# Side-chain swaps in a minibinder against a Salicibacter ComF family protein

Target, a ComF family protein from Salicibacter (possibly a single domain of it): MLARNVSLFSYDDHLQALISTYKYRGDVALAHVFTDTLKRTYRKNFKGAIPVPIPLSEERLLERGFNQAAVLAEQLPVAYNACLVRTVNEDKQSKQSRRGRLRGYVRPFSFQGDAACVADKHMLLIDDIYTTGSTLRKAAVPLLEQGAKQVSALTVARG

Starting minibinder, 89 residues: SEIVQLTPEDLDNAYKRAAKYMTKKQKKEGKKLLKAAKNVKPKDYKKLIKKLRKILDKNKGKLKNPSYAFYLAFLHMLLQAVKQKEENQ

A model of the two together, with the target as the first chain:
């Protein structure tokens, strides 16, 4: 499903601490330390691909004030397309029900925007951590359904 | 899935971006590490890895300093080099 998956670093305790600080403190300066490495990696491996940051839920975005994946995508030499959103369960009862939890697990992401921006394009998912790849593979699904030619991923860390 | 092969140039660039957040002491230490990276030989990898781990451990509780990302990049470059050497033996 993912054509290529490239990460800057192997995941360890020190990297976990760094990424946790980045996520929770909003210190975008840490993302900027990797700017040139991200640009070089993009130009070498993903020239022409359209970056797509993995979305936060609306609740977490309001709580944290920024999307970590979007800040990383901003470092790349091309504009990103925020065309993925988390699939919304309509209320708390829906989220707590077995059906609502299963729907979010199977289809956590939905496409939003102009399908012409995705059709026959190479899409590049951006996220901070790649663990099992389940999140990235599930994010690729709506892009492929909209006719993406291929979907790849670029992350800071791989676990 | 692939891990980026970090280079001394990647370390130079990370240092340049982190330097504006560093104290004079951190800048001096970082420049020493960059110099060591250009001249490091396989026999010296483990010694330098040990030094970098000590720096990262001391800063684990002070997680907002961007120099932490620079030291981490350097550590991972050396770990990849050690792994590559072991695989070639």

The site on the target combined a strand (Arg4 to Ser7), a loop bearing Phe9 and Asp12, and a helical surface that included His14, Leu18, Val33, Asp36 and Arg40. In the starting design, binder Glu2 and Val4 paired with the strand through backbone hydrogen bonds. Binder helix 1 supplied salt bridges, helix 3 met target His14, and helix 4 lay across the site's hydrophobic residues.

Nothing was measured: all structures and effects on binding were computed predictions. At each step, a script made one or more swaps in the incumbent, the best design up to that point.

## Step 1: p.Leu72Ser and p.His76Tyr

Together, p.Leu72Ser and p.His76Tyr were predicted to impair binding severely. In binder helix 4, Leu72 had rested against target His14, Leu15 and Leu18, while binder His76 had contacted target Phe9 and hydrogen-bonded to Asp12 and the Ser10 backbone. The variant could not be placed reliably on the target, so there were no new contacts to interpret, and neither swap could be blamed individually. The starting design remained the incumbent.

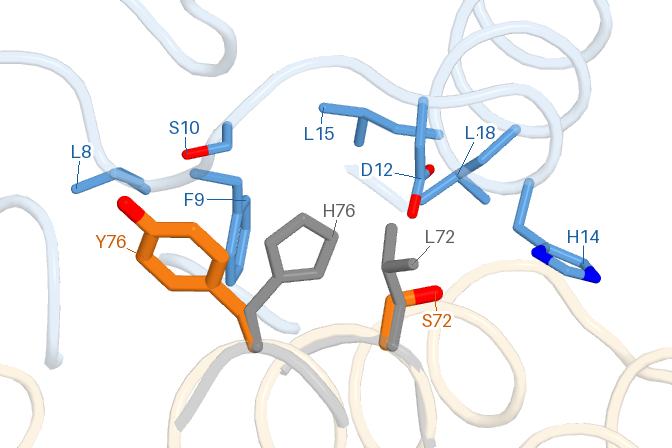
Swaps p.Leu72Ser and p.His76Tyr laid onto the earlier pose near target Phe9, Asp12 and Leu18, with old side chains gray, new ones orange and target residues blue. These views use one predicted model apiece and draw its polar contacts as dashes; the text follows the consensus of the predictions, so the two can differ.

## Step 2: p.Leu6Phe, p.Ala73His and p.His76Lys

Predicted affinity decreased sharply with p.Leu6Phe, p.Ala73His and p.His76Lys, and the swaps were dropped. Binder Leu6, in the N-terminal loop, and Ala73 and His76, in helix 4, had all touched target Phe9. Remodelling so much of that ring's surroundings may have spoiled the fit, but no dependable pose emerged to show how.

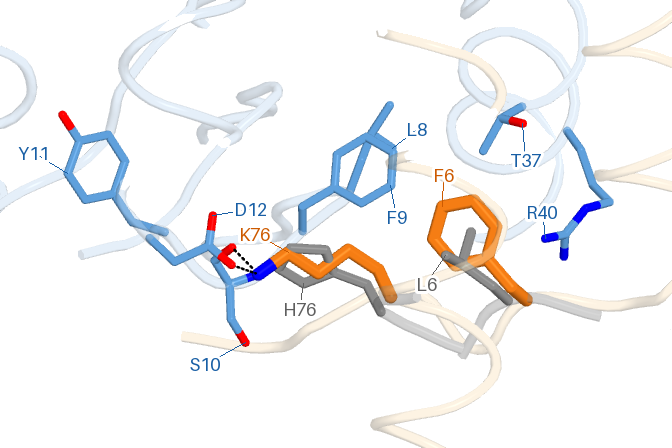
Swaps p.Leu6Phe and p.His76Lys, with target Phe9, Asp12 and Arg40.

## Step 3: p.Leu6Ser

On its own, p.Leu6Ser was expected to reduce affinity greatly, so the incumbent stood. Binder Leu6 had leaned on target Phe9, whereas serine only grazed target Arg40. A small polar side chain was probably less able than leucine to settle this loop against a hydrophobic surface.

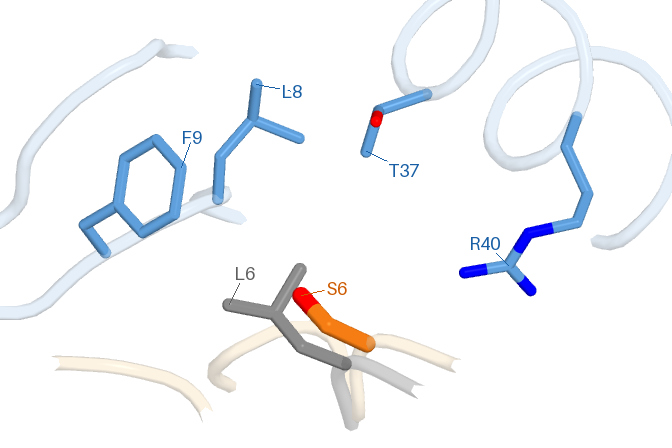
Swap p.Leu6Ser beside target Leu8, Phe9, Thr37 and Arg40.

## Step 4: p.Ala18Arg, p.Leu63Phe and p.Leu72Met

The variant with p.Ala18Arg, p.Leu63Phe and p.Leu72Met was predicted to bind far worse and was discarded. In binder helix 1, Arg18 hydrogen-bonded to the backbone of target Val33, which alanine had only brushed. Binder Phe63, at a loop position previously without lasting contact, reached target Ala17, Leu18 and Thr21, but binder Met72 kept none of leucine's contacts.

The pose also shifted, separating binder Tyr68 from target Leu18 and binder Ala73 from target Phe9. The disturbance to helix 4 may have outweighed the gains.

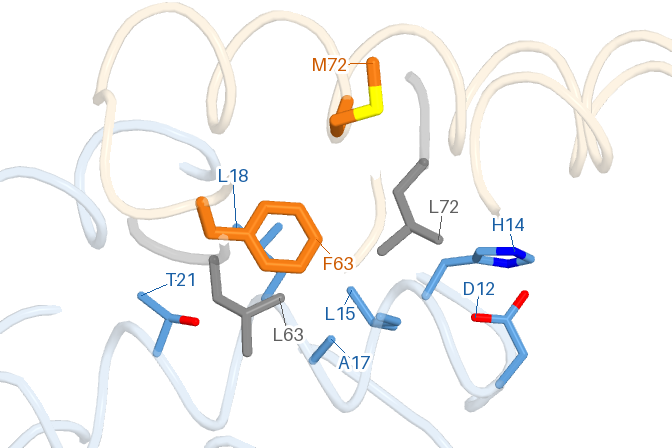
Swaps p.Leu63Phe and p.Leu72Met, with target His14, Ala17, Leu18 and Thr21.

## Step 5: p.Asp10Ile and p.Leu63Trp

The pair p.Asp10Ile and p.Leu63Trp was predicted to be very harmful and was not kept. Asp10 in binder helix 1 had formed a salt bridge with target Arg40, while isoleucine merely skimmed target Thr37 and Arg40. Neither leucine nor tryptophan at binder position 63 engaged the target consistently. The lost charge pair was a plausible cause, though it was not tested separately.

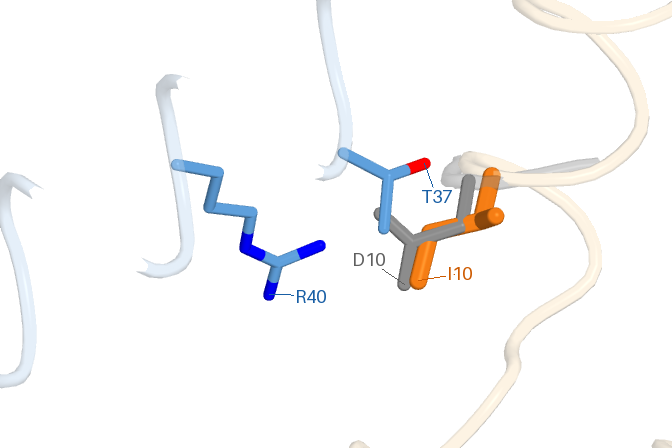
Swap p.Asp10Ile near target Thr37 and Arg40.

## Step 6: p.Met77Phe

On its own, p.Met77Phe was expected to enhance affinity, and the variant became the incumbent. Neither side chain at this helix 4 position made persistent contact with the target. Elsewhere, binder Lys64 came to lie against target Arg25, bringing like charges together. These contacts did not explain the gain.

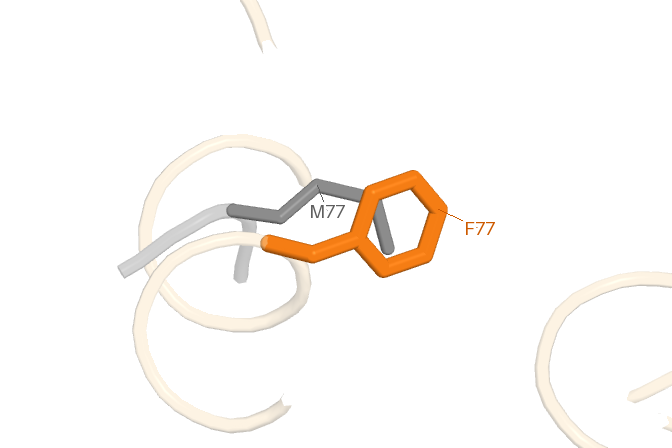
Swap p.Met77Phe, with no target residue near enough to draw.

## Step 7: p.Lys64Pro and p.His76Tyr

Predicted affinity increased with p.Lys64Pro and p.His76Tyr, and both were carried forward. In the binder loop before helix 4, Pro64 removed the positive charge beside target Arg25 and hydrogen-bonded to that residue through the backbone. Binder Tyr76 retained histidine's contact with target Phe9 and hydrogen bond to Asp12, and its larger ring also reached target His14, Leu15 and Leu18. Among other changes, binder Arg53 met target His14, and binder Leu6 left target Phe9.

Either charge relief or broader packing could have helped. Since p.His76Tyr had also appeared in step 1, the outcome evidently depended on the residues accompanying it.

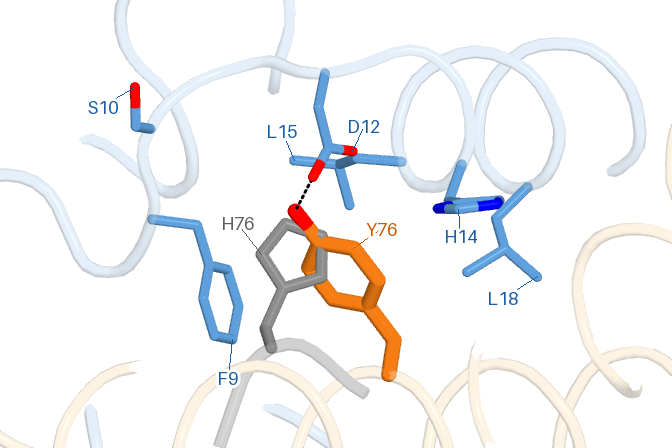
Swap p.His76Tyr, with the old binder laid onto the new pose near target Phe9, Asp12, His14, Leu15 and Leu18.

## Step 8: p.Val4Ile and p.Leu72Val

Combining p.Val4Ile and p.Leu72Val was predicted to impair binding greatly, leaving the incumbent in place. Binder Ile4 preserved the backbone pairing with target Ser7 and the contact with Leu8, but exchanged target Thr41 for Val6. Binder Val72 sat against target Leu18, which leucine by then only grazed. These modest differences did not account for so large a loss.

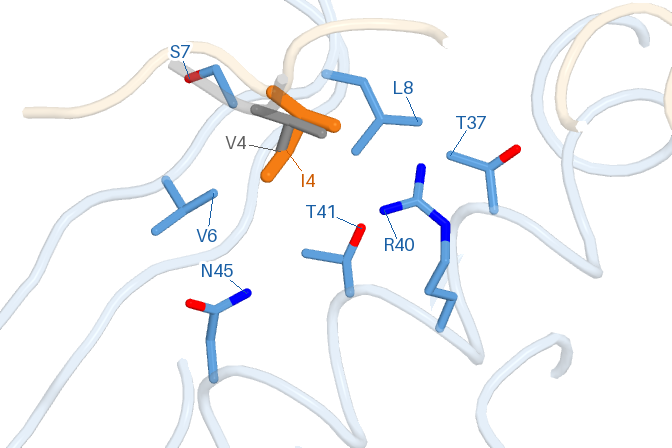
Swap p.Val4Ile among target Val6, Ser7, Leu8 and Thr41.

## Step 9: p.Phe70His, p.Leu72Ser and p.Ala73Leu

The helix 4 swaps p.Phe70His, p.Leu72Ser and p.Ala73Leu were predicted to improve binding, and all entered the incumbent. Binder Ala73 had touched only target Val33, whereas leucine extended to target Leu18, Leu30, Val33 and Phe34. Binder His70 kept phenylalanine's contacts with target Ala29 and Leu30 but lost Val33. Binder Ser72, like the leucine before it, scarcely reached target Leu18.

Better filling of the hydrophobic patch from position 73 was a reasonable explanation, although no variant isolated it. Position 72 had become peripheral since step 1, which may have made serine tolerable.

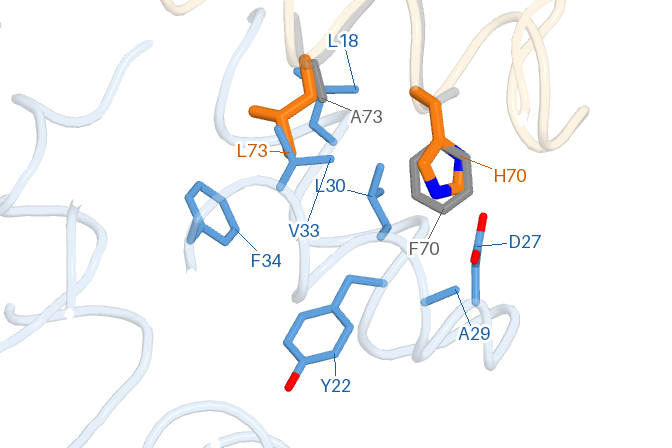
Swaps p.Phe70His and p.Ala73Leu, with target Leu18, Ala29, Leu30, Val33 and Phe34.

## Step 10: p.Asp57Asn

Predicted affinity hardly moved with p.Asp57Asn, so the incumbent was retained. Asp57 in binder helix 3 had hydrogen-bonded to target His14, while asparagine made only glancing contact. That bond apparently contributed little.

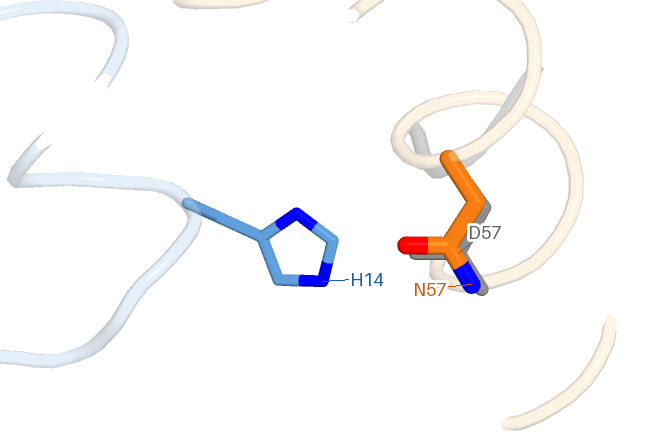
Swap p.Asp57Asn beside target His14.

## Step 11: p.Ser1Gln, p.Arg17Tyr and p.His70Glu

With p.Ser1Gln, p.Arg17Tyr and p.His70Glu, the design was predicted to bind worse and was set aside. Binder Gln1 hydrogen-bonded to target Arg158, as serine had through the backbone. In helix 1, binder Tyr17 stayed against target His32 and Val33 but lacked arginine's salt bridge to Asp36. Binder Glu70 gave up target Ala29 and Leu30 and lay near the negatively charged Asp27. Both the missing salt bridge and the new repulsion could have contributed.

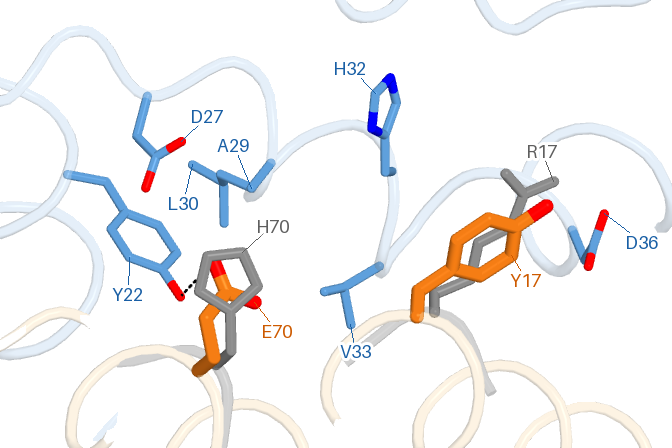
Swaps p.Arg17Tyr and p.His70Glu, with target Asp27, Leu30, His32 and Asp36.

## Step 12: p.Glu2Met and p.Leu73Arg

The swaps p.Glu2Met and p.Leu73Arg were expected to reduce affinity, and neither was adopted. Binder Met2 maintained the strand pairing without glutamate's salt bridge to target Arg4. Binder Arg73 still lay against target Leu18, Leu30 and Val33 and hydrogen-bonded to the Leu18 backbone, but no longer reached Phe34. Placing a charge in this hydrophobic patch may have cost more than the hydrogen bond repaid.

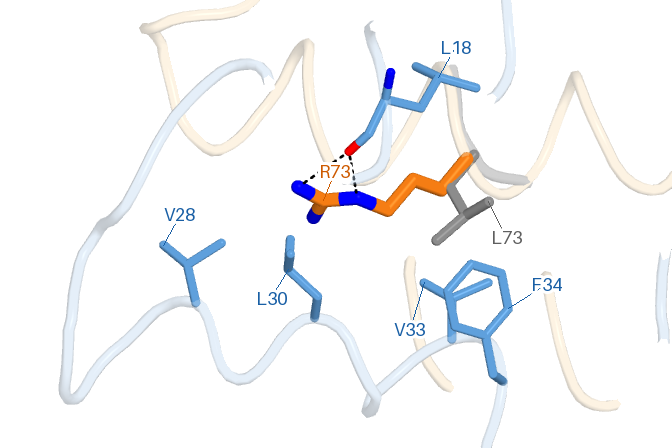
Swap p.Leu73Arg among target Leu18, Leu30, Val33 and Phe34.

## Step 13: p.Leu56Met, p.Pro64Phe and p.Tyr76Lys

As a set, p.Leu56Met, p.Pro64Phe and p.Tyr76Lys were predicted to be about neutral, and the incumbent stayed. Binder Met56 and Phe64 preserved contacts with target His14 and Arg25, respectively. Binder Lys76 lost tyrosine's contacts with target Ser10 and His14, but kept Phe9 and Leu15 and formed a salt bridge with Asp12. Lysine's hydrocarbon stem and charged tip may have stood in for tyrosine's ring and hydroxyl, perhaps aided by a new hydrogen bond from binder Gln80 to target Ser10.

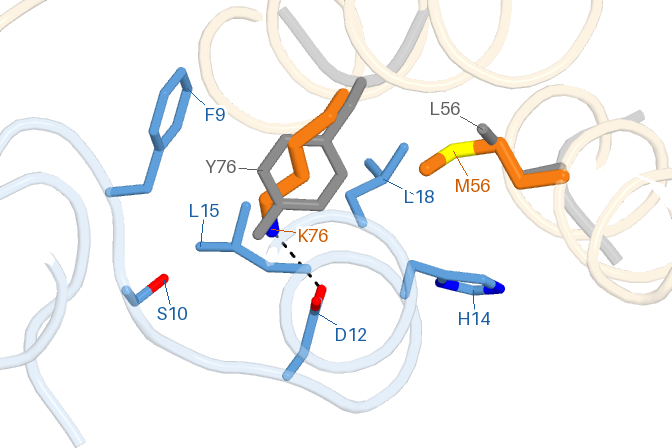
Swaps p.Tyr76Lys and p.Leu56Met, with target Phe9, Asp12, His14 and Leu15.

## Step 14: p.Glu2Tyr

The swap p.Glu2Tyr left predicted affinity about the same and was not carried forward. Binder Tyr2 lost the salt bridge with target Arg4 and the contact with Val6, while the backbone hydrogen bonds to target Asn5 and Ser7 survived. This suggested that the backbone mattered more than the side chain here, and that p.Leu73Arg was the likelier liability in step 12.

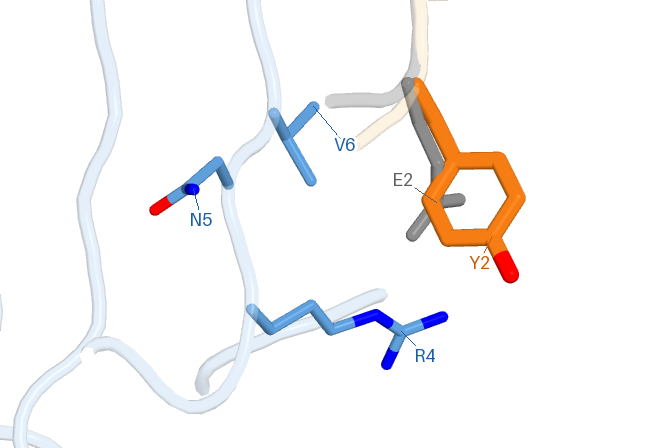
Swap p.Glu2Tyr alongside target Arg4, Asn5 and Val6.

## Step 15: p.Tyr21Phe

In helix 1, p.Tyr21Phe was predicted to be harmless but no real advance, so the incumbent remained. Both rings rested on target Ala29, implying that the hydroxyl was dispensable.

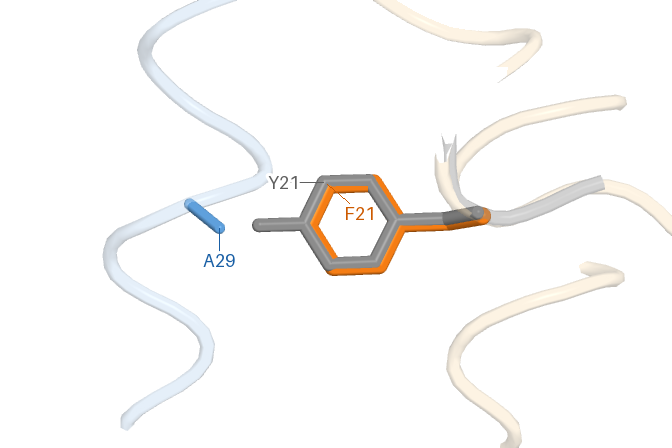
Swap p.Tyr21Phe next to target Ala29.

## Step 16: p.Arg17Leu, p.Asp57Ser and p.Ala69Tyr

A large decrease in predicted affinity followed p.Arg17Leu, p.Asp57Ser and p.Ala69Tyr, and they were rejected. Binder Leu17 kept target His32 and Val33 but forfeited the Asp36 salt bridge, and binder Ser57 lost the hydrogen bond to target His14. At binder position 69, alanine had touched only target Leu30, while tyrosine added Leu18, Thr21 and a hydrogen bond to the Leu18 backbone. Given step 10, the lost salt bridge or the extra bulk in helix 4 seemed more likely causes than the change at position 57.

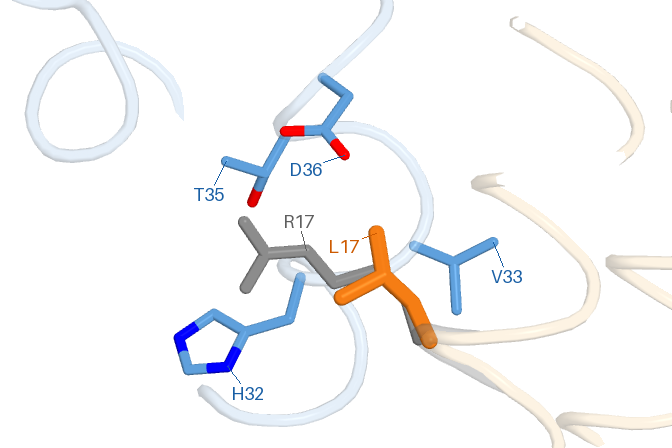
Swap p.Arg17Leu near target His32, Val33, Thr35 and Asp36.

## The design with p.Lys64Pro, p.Phe70His, p.Leu72Ser, p.Ala73Leu, p.His76Tyr and p.Met77Phe

The incumbent from step 9 was the best overall. It was predicted to bind far better than the starting design, with a confidently modelled interface.

Final sequence: SEIVQLTPEDLDNAYKRAAKYMTKKQKKEGKKLLKAAKNVKPKDYKKLIKKLRKILDKNKGKLPNPSYAHYSLFLYFLLQAVKQKEENQ

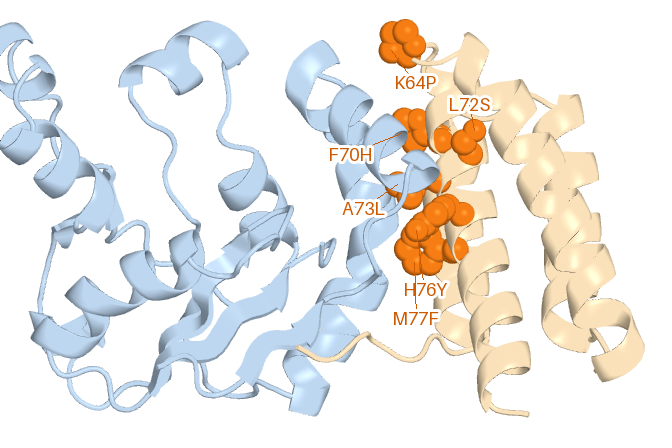
The whole final complex, with the target pale blue, the binder pale orange and side chains that differ from the start as orange spheres.

## What the predictions favored

The predictions favored substantial hydrophobic side chains on binder helix 4. Leu73 covered target Leu18, Leu30, Val33 and Phe34. Binder Phe77, the only swap predicted to help in isolation, lay against target Phe9, Val33 and Phe34 in the final complex. Position 76 appeared to suit a side chain able to cover target Phe9 and Leu15 while offering a polar tip to Asp12, as tyrosine did, or lysine in the later background.

Around this core, the favored design paired the backbone of binder residues 2 and 4 with the target strand and retained hydrophobic Val4 and Leu6. It matched binder Asp10 with target Arg40 and binder Arg17 with target Asp36, and set an uncharged residue 64 beside target Arg25. Binder positions 2, 21 and 57 each tolerated a swap made alone.

The predictions argued directly against serine at binder position 6. Less certainly, because the swaps came in groups, they disfavored removing either helix 1 salt bridge, putting an acid at position 70 near target Asp27, adding bulk at position 69, or bringing a charge into the hydrophobic patch from position 73.